The target is a 2'-5' RNA ligase from Betaproteobacteria. Its site combines a histidine-bearing stretch of sheet, an exposed hydrophobic patch and a rim rich in arginine.

Target sequence: MVETARQRDQLTLFVPSAQAEQLEAVRRKLDPVQAGLIAAHVTLCREDEIAGLDMASLFERVREIGPLRLAFGPAERFQGHGILLPCVGGEADFQAMRREALGRAARGHVPHLTLAHPRNPRAAGNLLLETPGLPRRVAITFLSVSMIRQYGNEPWQPLGRTMLGADSDKS

Starting design, a 67-residue minibinder: MKLTPDDFRYFRREFRARFRGNPALLEILAAFASGDDFNYAEFLRRLGAVSPEAAAFQQEFIYDLFD

The two are predicted to dock like this:
Amino acid sequence: MVETARQRDQLTLFVPSAQAEQLEAVRRKLDPVQAGLIAAHVTLCREDEIAGLDMASLFERVREIGPLRLAFGPAERFQGHGILLPCVGGEADFQAMRREALGRAARGHVPHLTLAHPRNPRAAGNLLLETPGLPRRVAITFLSVSMIRQYGNEPWQPLGRTMLGADSDKS
Amino acid sequence: MKLTPDDFRYFRREFRARFRGNPALLEILAAFASGDDFNYAEFLRRLGAVSPEAAAFQQEFIYDLFD
Repeated sequence: MVETARQRDQLTLFVPSAQAEQLEAVRRKLDPVQAGLIAAHVTLCREDEIAGLDMASLFERVREIGPLRLAFGPAERFQGHGILLPCVGGEADFQAMRREALGRAARGHVPHLTLAHPRNPRAAGNLLLETPGLPRRVAITFLSVSMIRQYGNEPWQPLGRTMLGADSDKS
Repeated sequence: MKLTPDDFRYFRREFRARFRGNPALLEILAAFASGDDFNYAEFLRRLGAVSPEAAAFQQEFIYDLFD
């Protein structure tokens, strides 16, 4: 076993493929390294928040919640670093989903969609203020929650997925 | 995007655990734990002047928020 490889597990909301084309084209242009590691997404729960929690239990807590509609505003930097789309609509429902999944383990977390990661300083996006080809408001309905894992700087690997609202109606 | 109070609380806890033998670093941390007007670049610069390891630790914390 390689003792130096950092392992991180997260819950994330992937942009559905039907809604992803424009975002992925922008992400590949701005930061091809990051686009190769993970598809367009919004992190729901960070690794420290879910440490020691069981994946099946987390999925059971959230799967009865319906699809999550979020809206994103114009691209921003975090104090000159990276480029992200900030959430400008739907955050209350996002935070409710986090509270359902995490309970008291929930730390403050601001929903966002990263276009260029500050870890990649040579990415074209880390030199740009704007993201050509995106509307000033991007609305996305997230249909599933995924558990993903990363070792070191390798691509994030899927561990499991549950559809939102899968058990909400009679069966 | 701004760091939340919980982000600062979590970072402070992990930072103190990692660097508990270095009062200069803890003084820098206390000076910049204000929230809304947090100057990431200045904080990183001050940490790096004392300990490149501490600056790297803080930088990875911010980078992880973009994940």

The binder engages this site mainly with its two ends. Its C-terminal residues hydrogen-bond to the target's H41, T43, H112, T114 and H117, while its acidic side chains pair with the surrounding arginines. Binder residues M1, Y40, I62 and F66 gather around the target's F78. All structures and binding effects described here are computed, not measured, and may be mistaken.

The first mutant combines M1I and F38T in the binder, and ranks worse than the starting design. M1 had rested against the target's F78, L84 and H112, with a backbone hydrogen bond to E76, while binder F38 only grazed target Q79. The mutant cannot be placed reliably on the target, and neither change can be blamed alone.

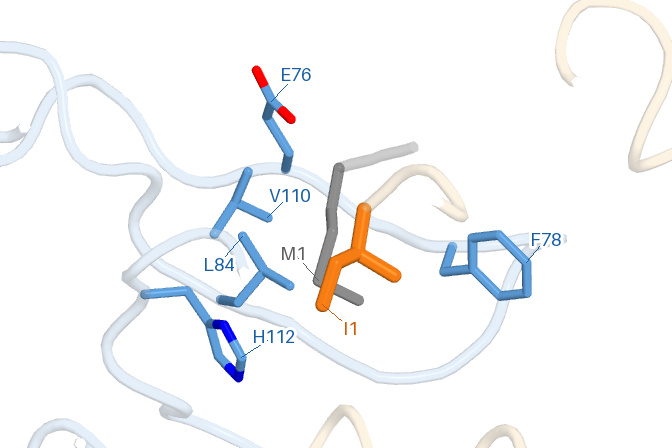
M1I beside target E76, F78, L84, V110 and H112, with the old side chain gray, the new one orange and target residues blue. Throughout, dashed lines are the polar contacts of just the one model drawn; the discussion ignores those that don't recur across predictions.

Y63R comes out behind in the prediction. The tyrosine, in the binder's fourth helix, lay against target P118 and R119 and hydrogen-bonded through its backbone to H117. No dependable bound structure emerges with arginine, though a positive charge beside the target's R119 is a plausible liability.

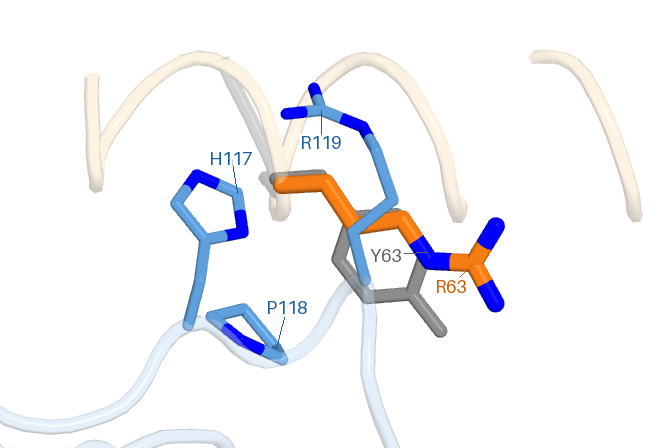
Y63R beside target H117, P118 and R119.

L3I brings a predicted gain and is carried forward. In the binder's N-terminal loop, leucine hardly reached the target's F78, whereas isoleucine packs against it. Binder F38 also settles onto that ring, although Y40 stops packing against target Q79. Moving the side-chain branch nearer the backbone seems to improve the fit around the hydrophobic patch.

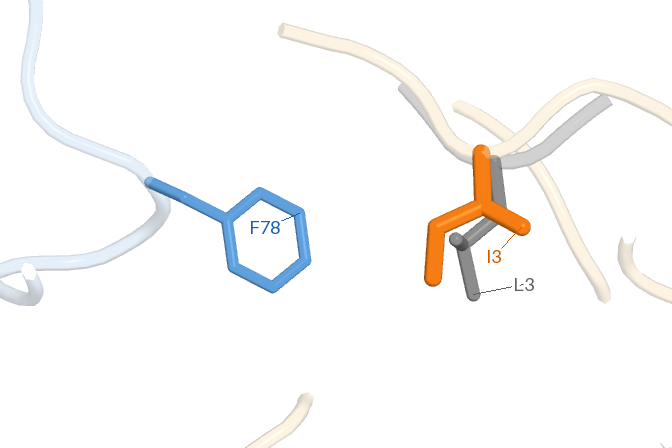
L3I beside target F78.

A33L ranks worse than the best design so far. Neither side chain at this binder loop position keeps contact with the target, but binder F38 loses its packing against target F78. The larger leucine may act indirectly, by shifting the nearby loop.

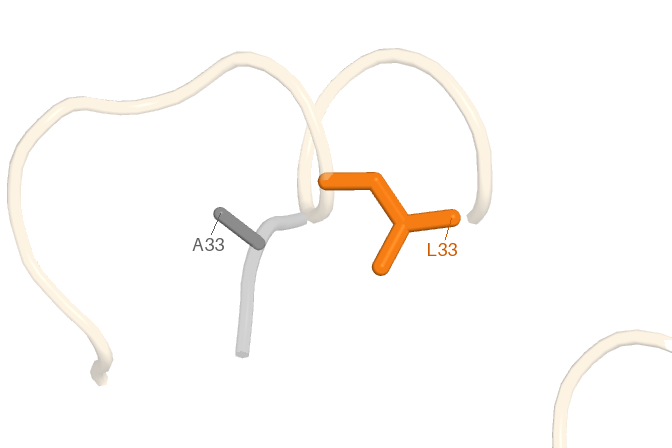
A33L, with the old binder laid onto the new pose and no target residue close enough to draw.

Together, Y10R and E60Q give a predicted loss. In the binder's first helix, Y10 lay against target D48 and R107. Arginine forms a salt bridge with D48 but also sits near the target's R46 and R107, whose repulsion may offset the attraction. Binder Q60 gives up the glutamate's salt bridges to target R6 and R119, and binder D7 loses its pairing with R107. Either change could be responsible.

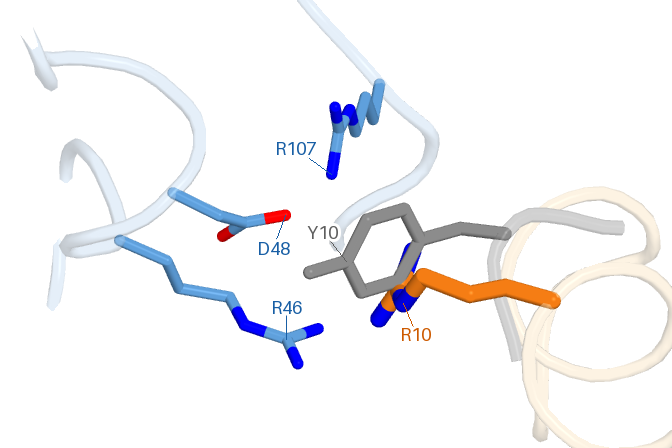
Y10R among target R46, D48 and R107.

The mutant carrying N39D and I62V comes out behind in the prediction. Binder loop residue 39 only brushes target Q79 in either form, and valine at 62 still meets target F78. The losses appear elsewhere, in the packing of binder F38 against F78 and binder Y63 against target H117, and cannot be assigned to one change from this pair alone.

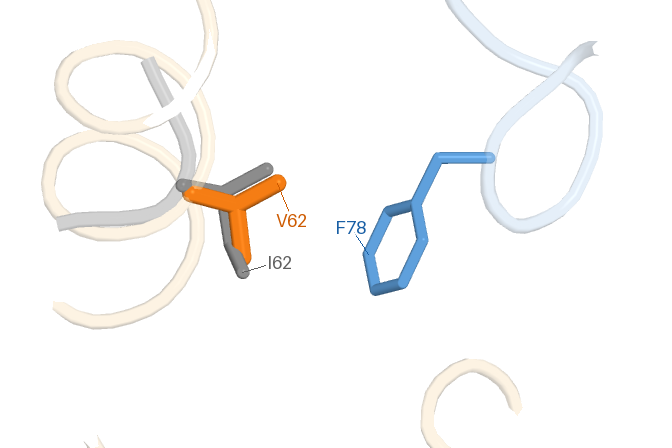
I62V beside target F78.

A41D ranks better and joins L3I in the best design so far. Alanine, in the binder's third helix, made only glancing contact with target Q79, while aspartate hydrogen-bonds to target H81. A carboxylate is a good acceptor for a histidine NH, and this bond probably outweighs the lost packing of binder D6 against target G108.

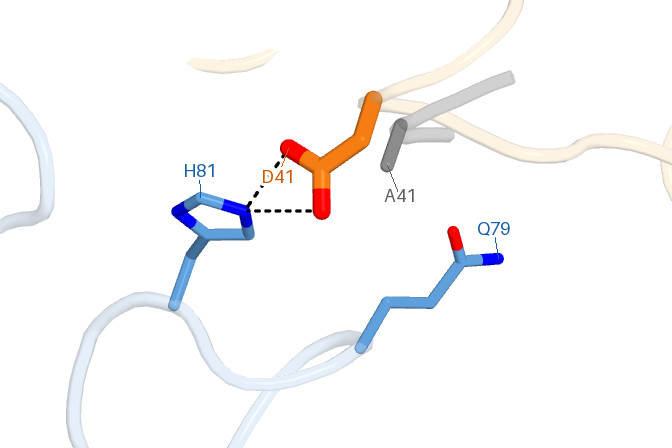
A41D beside target Q79 and H81.

On its own, I62V leaves the prediction essentially unchanged and is not kept. The smaller side chain still reaches target F78 from the fourth helix, and binder D6 regains its packing against target G108. This points to N39D as the likelier cause of the earlier loss, although the background now includes D41.

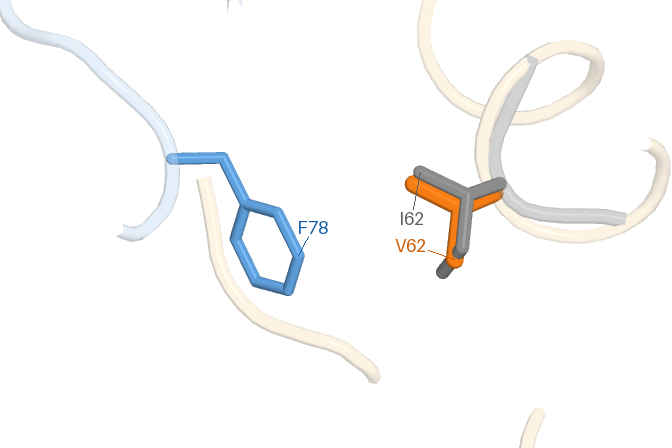
I62V as a single change, with target F78.

S34G with E60Q comes out ahead in the prediction, and both are kept. Binder loop position 34 has no lasting target contact before or after. At position 60, a salt bridge to target R6 gives way to faint contact with R6 and R119, while binder L65 gains packing against target R46. The contacts do not clearly explain the gain or show which change supplies it, but that salt bridge appears dispensable.

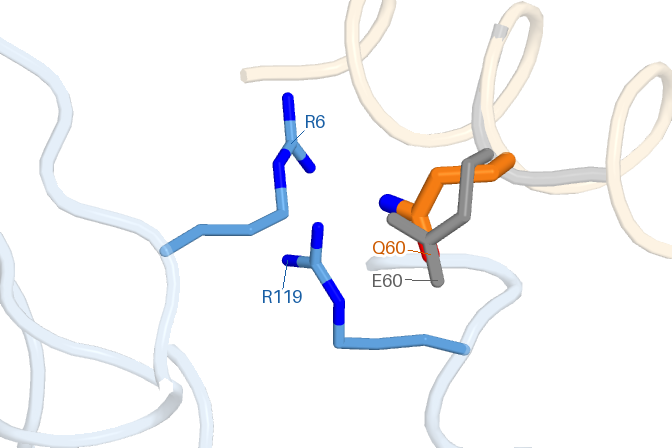
E60Q beside target R6 and R119.

I62K produces a large predicted loss. Isoleucine lay against target F78, and with lysine the binder has no trustworthy placement. Since valine is tolerated here, the likely problem is putting a charged group into a hydrophobic cluster, where it must shed water with little in return.

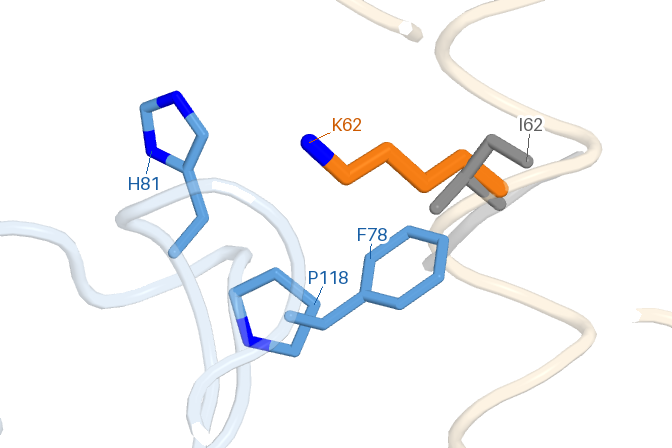
I62K with target F78, H81 and P118.

G21D ranks about level with the best design so far, which keeps its glycine. Neither residue makes sustained contact with the target from this binder loop, consistent with a position that has little part in recognition.

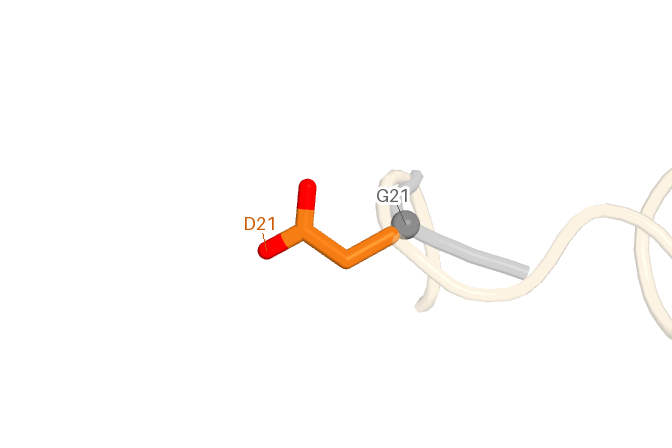
G21D, with no target residue near enough to be shown.

Pairing E14L with A33L leads to a predicted loss. Neither position, in the binder's first helix and a loop respectively, engages the target directly. Even so, binder M1 loses its packing against target H112, as does binder L65 against target R46. A33L was unfavorable alone and may account for this, so the effect of E14L remains unknown.

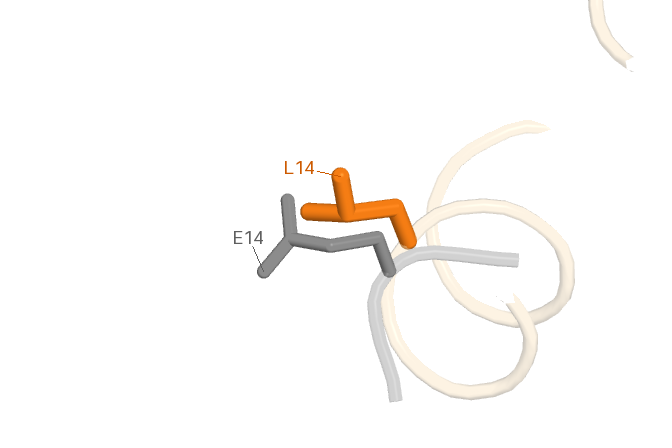
E14L, with no target residue within drawing range.

D41A, which restores the starting residue, ranks worse. The hydrogen bond to target H81 disappears, leaving only alanine's light touch on target Q79. With the change now tested alone in both directions, this polar contact is a well-supported explanation for the aspartate's predicted benefit.

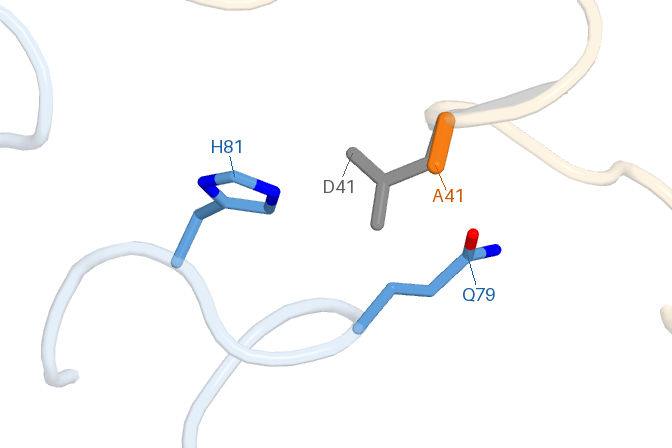
D41A beside target Q79 and H81.

At the binder's C terminus, D67H falls far behind in the prediction. Aspartate formed salt bridges with target R8 and R119, a hydrogen bond to H117 and backbone hydrogen bonds to H41 and T43. The mutant's bound position is uncertain, but a bulkier side chain without negative charge is presumably a poor partner for those arginines.

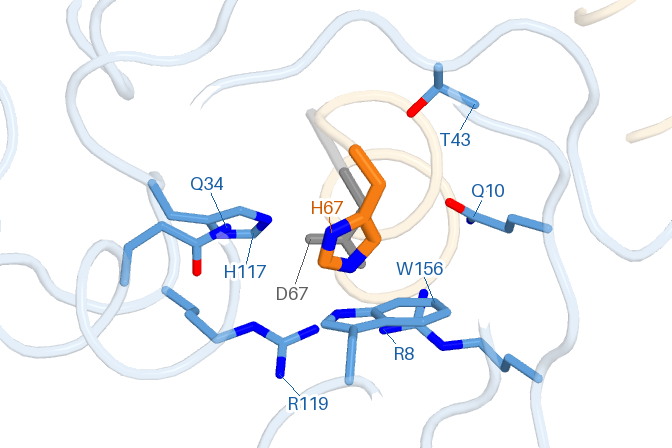
D67H among target R8, Q10, Q34, T43, H117, R119 and W156.

Y40R combined with D67A ranks far worse. In the binder's third helix, arginine keeps the tyrosine's contact with target H81 but loses the packing against F78 and the backbone bond to Q79. Binder A67 has no salt bridges, and instead rests against target W156, with backbone bonds to W156 and R119. Binder F38 and I62 also leave F78, while binder M1 finds new partners. With the hydrophobic cluster and the terminus both disturbed, the loss cannot be divided between the changes.

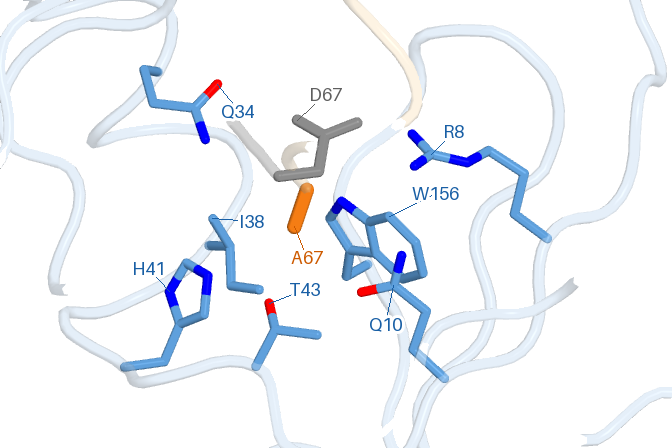
D67A among target R8, Q10, Q34, I38, H41, T43 and W156.

The charge reversal D64R gives a predicted loss. From the binder's fourth helix, aspartate paired with target R6 and R8, despite lying near E47. Arginine pairs with target D48 and packs against R46, but brings its charge close to R46 and R107. Binder T4 also loses its hold on target G108. As at position 10, reaching D48 seems a poor bargain in such positive surroundings.

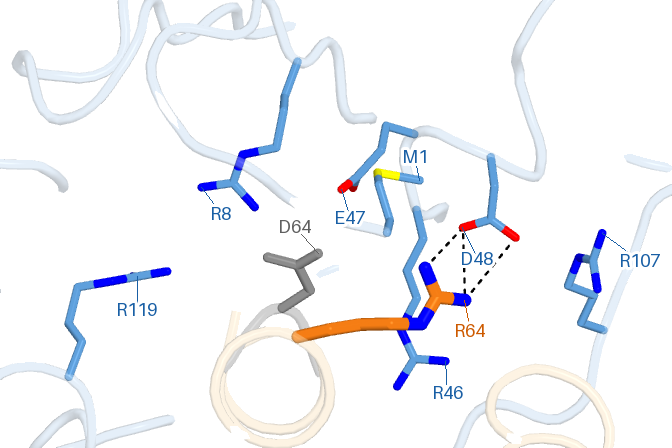
D64R with the target's M1, R8, R46, E47, D48, R107 and R119.

With Y40F and Y63A, the design comes out far behind in the prediction. Binder F40 keeps the backbone bond to target Q79 but packs against that residue instead of F78 and H81. Binder A63 retains its backbone bond to target H117 and its contact with R119, yet no longer packs against H117 or P118. Binder F38 and L65 lose packing too. Neither change is isolated, but the surviving backbone bonds seem unable to make up for the lost side-chain contact.

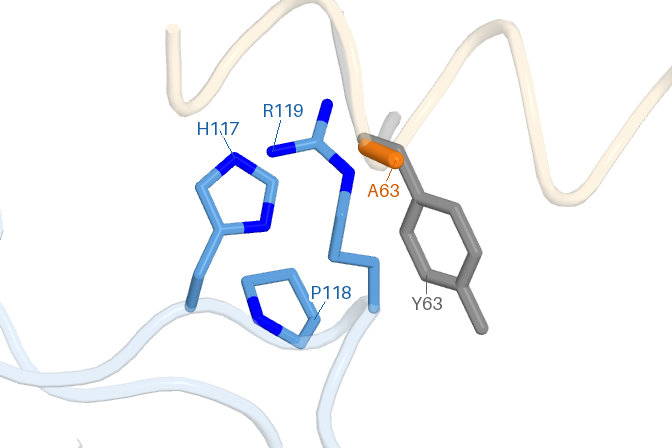
Y63A beside target H117, P118 and R119.

D67L causes a large predicted loss. Leucine finds hydrophobic partners in target I38 and W156, and its backbone bonds to H41 and T114, but the salt bridges to R8 and R119 and the bond to H117 are gone. Every replacement tried here removes the side-chain carboxylate, suggesting that its charge matters more than any packing gained.

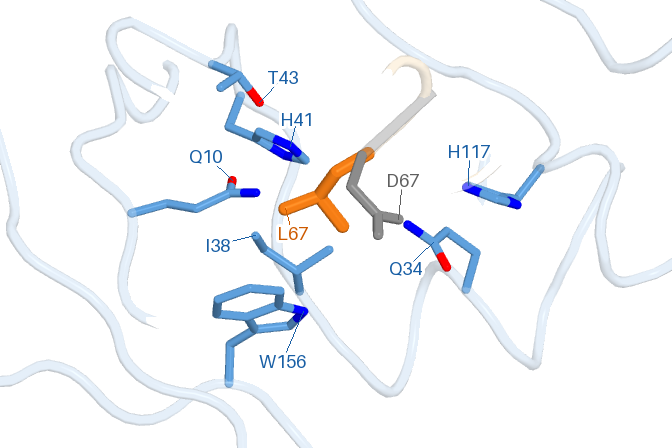
D67L among target Q10, Q34, I38, H41, T43, H117 and W156.

I3L and G34S, which return two positions to their starting residues, together rank worse. Leucine still meets target F78, and serine makes no persistent target contact. Elsewhere, binder T4 loses its hydrogen bond to target G108, and binder L65 and F66 lose packing against target R46 and T114, respectively. The result agrees with the earlier advantage of isoleucine but does not establish a separate role for glycine.

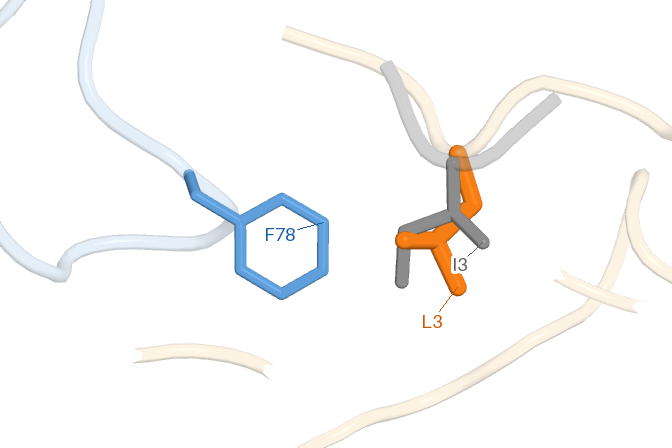
I3L beside target F78.

The best design overall carries L3I, S34G, A41D and E60Q. It ranks far better than the start, and its interface is predicted with confidence.

Final sequence: MKITPDDFRYFRREFRARFRGNPALLEILAAFAGGDDFNYDEFLRRLGAVSPEAAAFQQQFIYDLFD

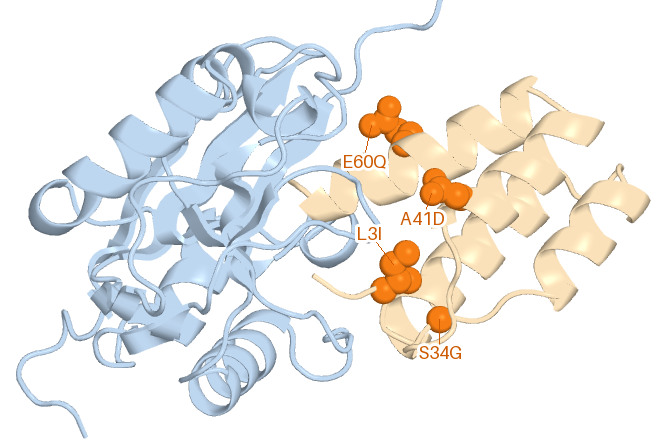
The final complex, with the target pale blue, the binder pale orange and side chains that differ from the start as orange spheres.

Against this target, the predictions favor an acidic C terminus supported by hydrophobic packing. Binder D67 is the clearest preference, pairing with target R8 and R119, while binder D64 meets target R6 and R8. Beside them, binder F66 lies against the sheet and its neighboring loops, and Y63 covers target H117, P118 and R119. F66 was never varied, so its importance is inferred from contacts alone, as is that of binder T4, D6 and D7 along target R46, R107 and G108.

Around the target's F78, the predictions favor nonpolar and aromatic binder side chains: isoleucine at 3, isoleucine or valine at 62, and probably the original M1, F38 and Y40, which were changed only in double mutants. At the edge of this cluster, aspartate at 41 supplies a partner for target H81. The changes to avoid are removing the side-chain charge at 67, putting a charge into the F78 cluster, bringing arginine toward the target's arginine-rich rim, and trimming the tyrosines at 40 and 63 together. Leucine at binder position 33 is also disfavored, a reminder that a residue need not touch the target to weaken predicted binding.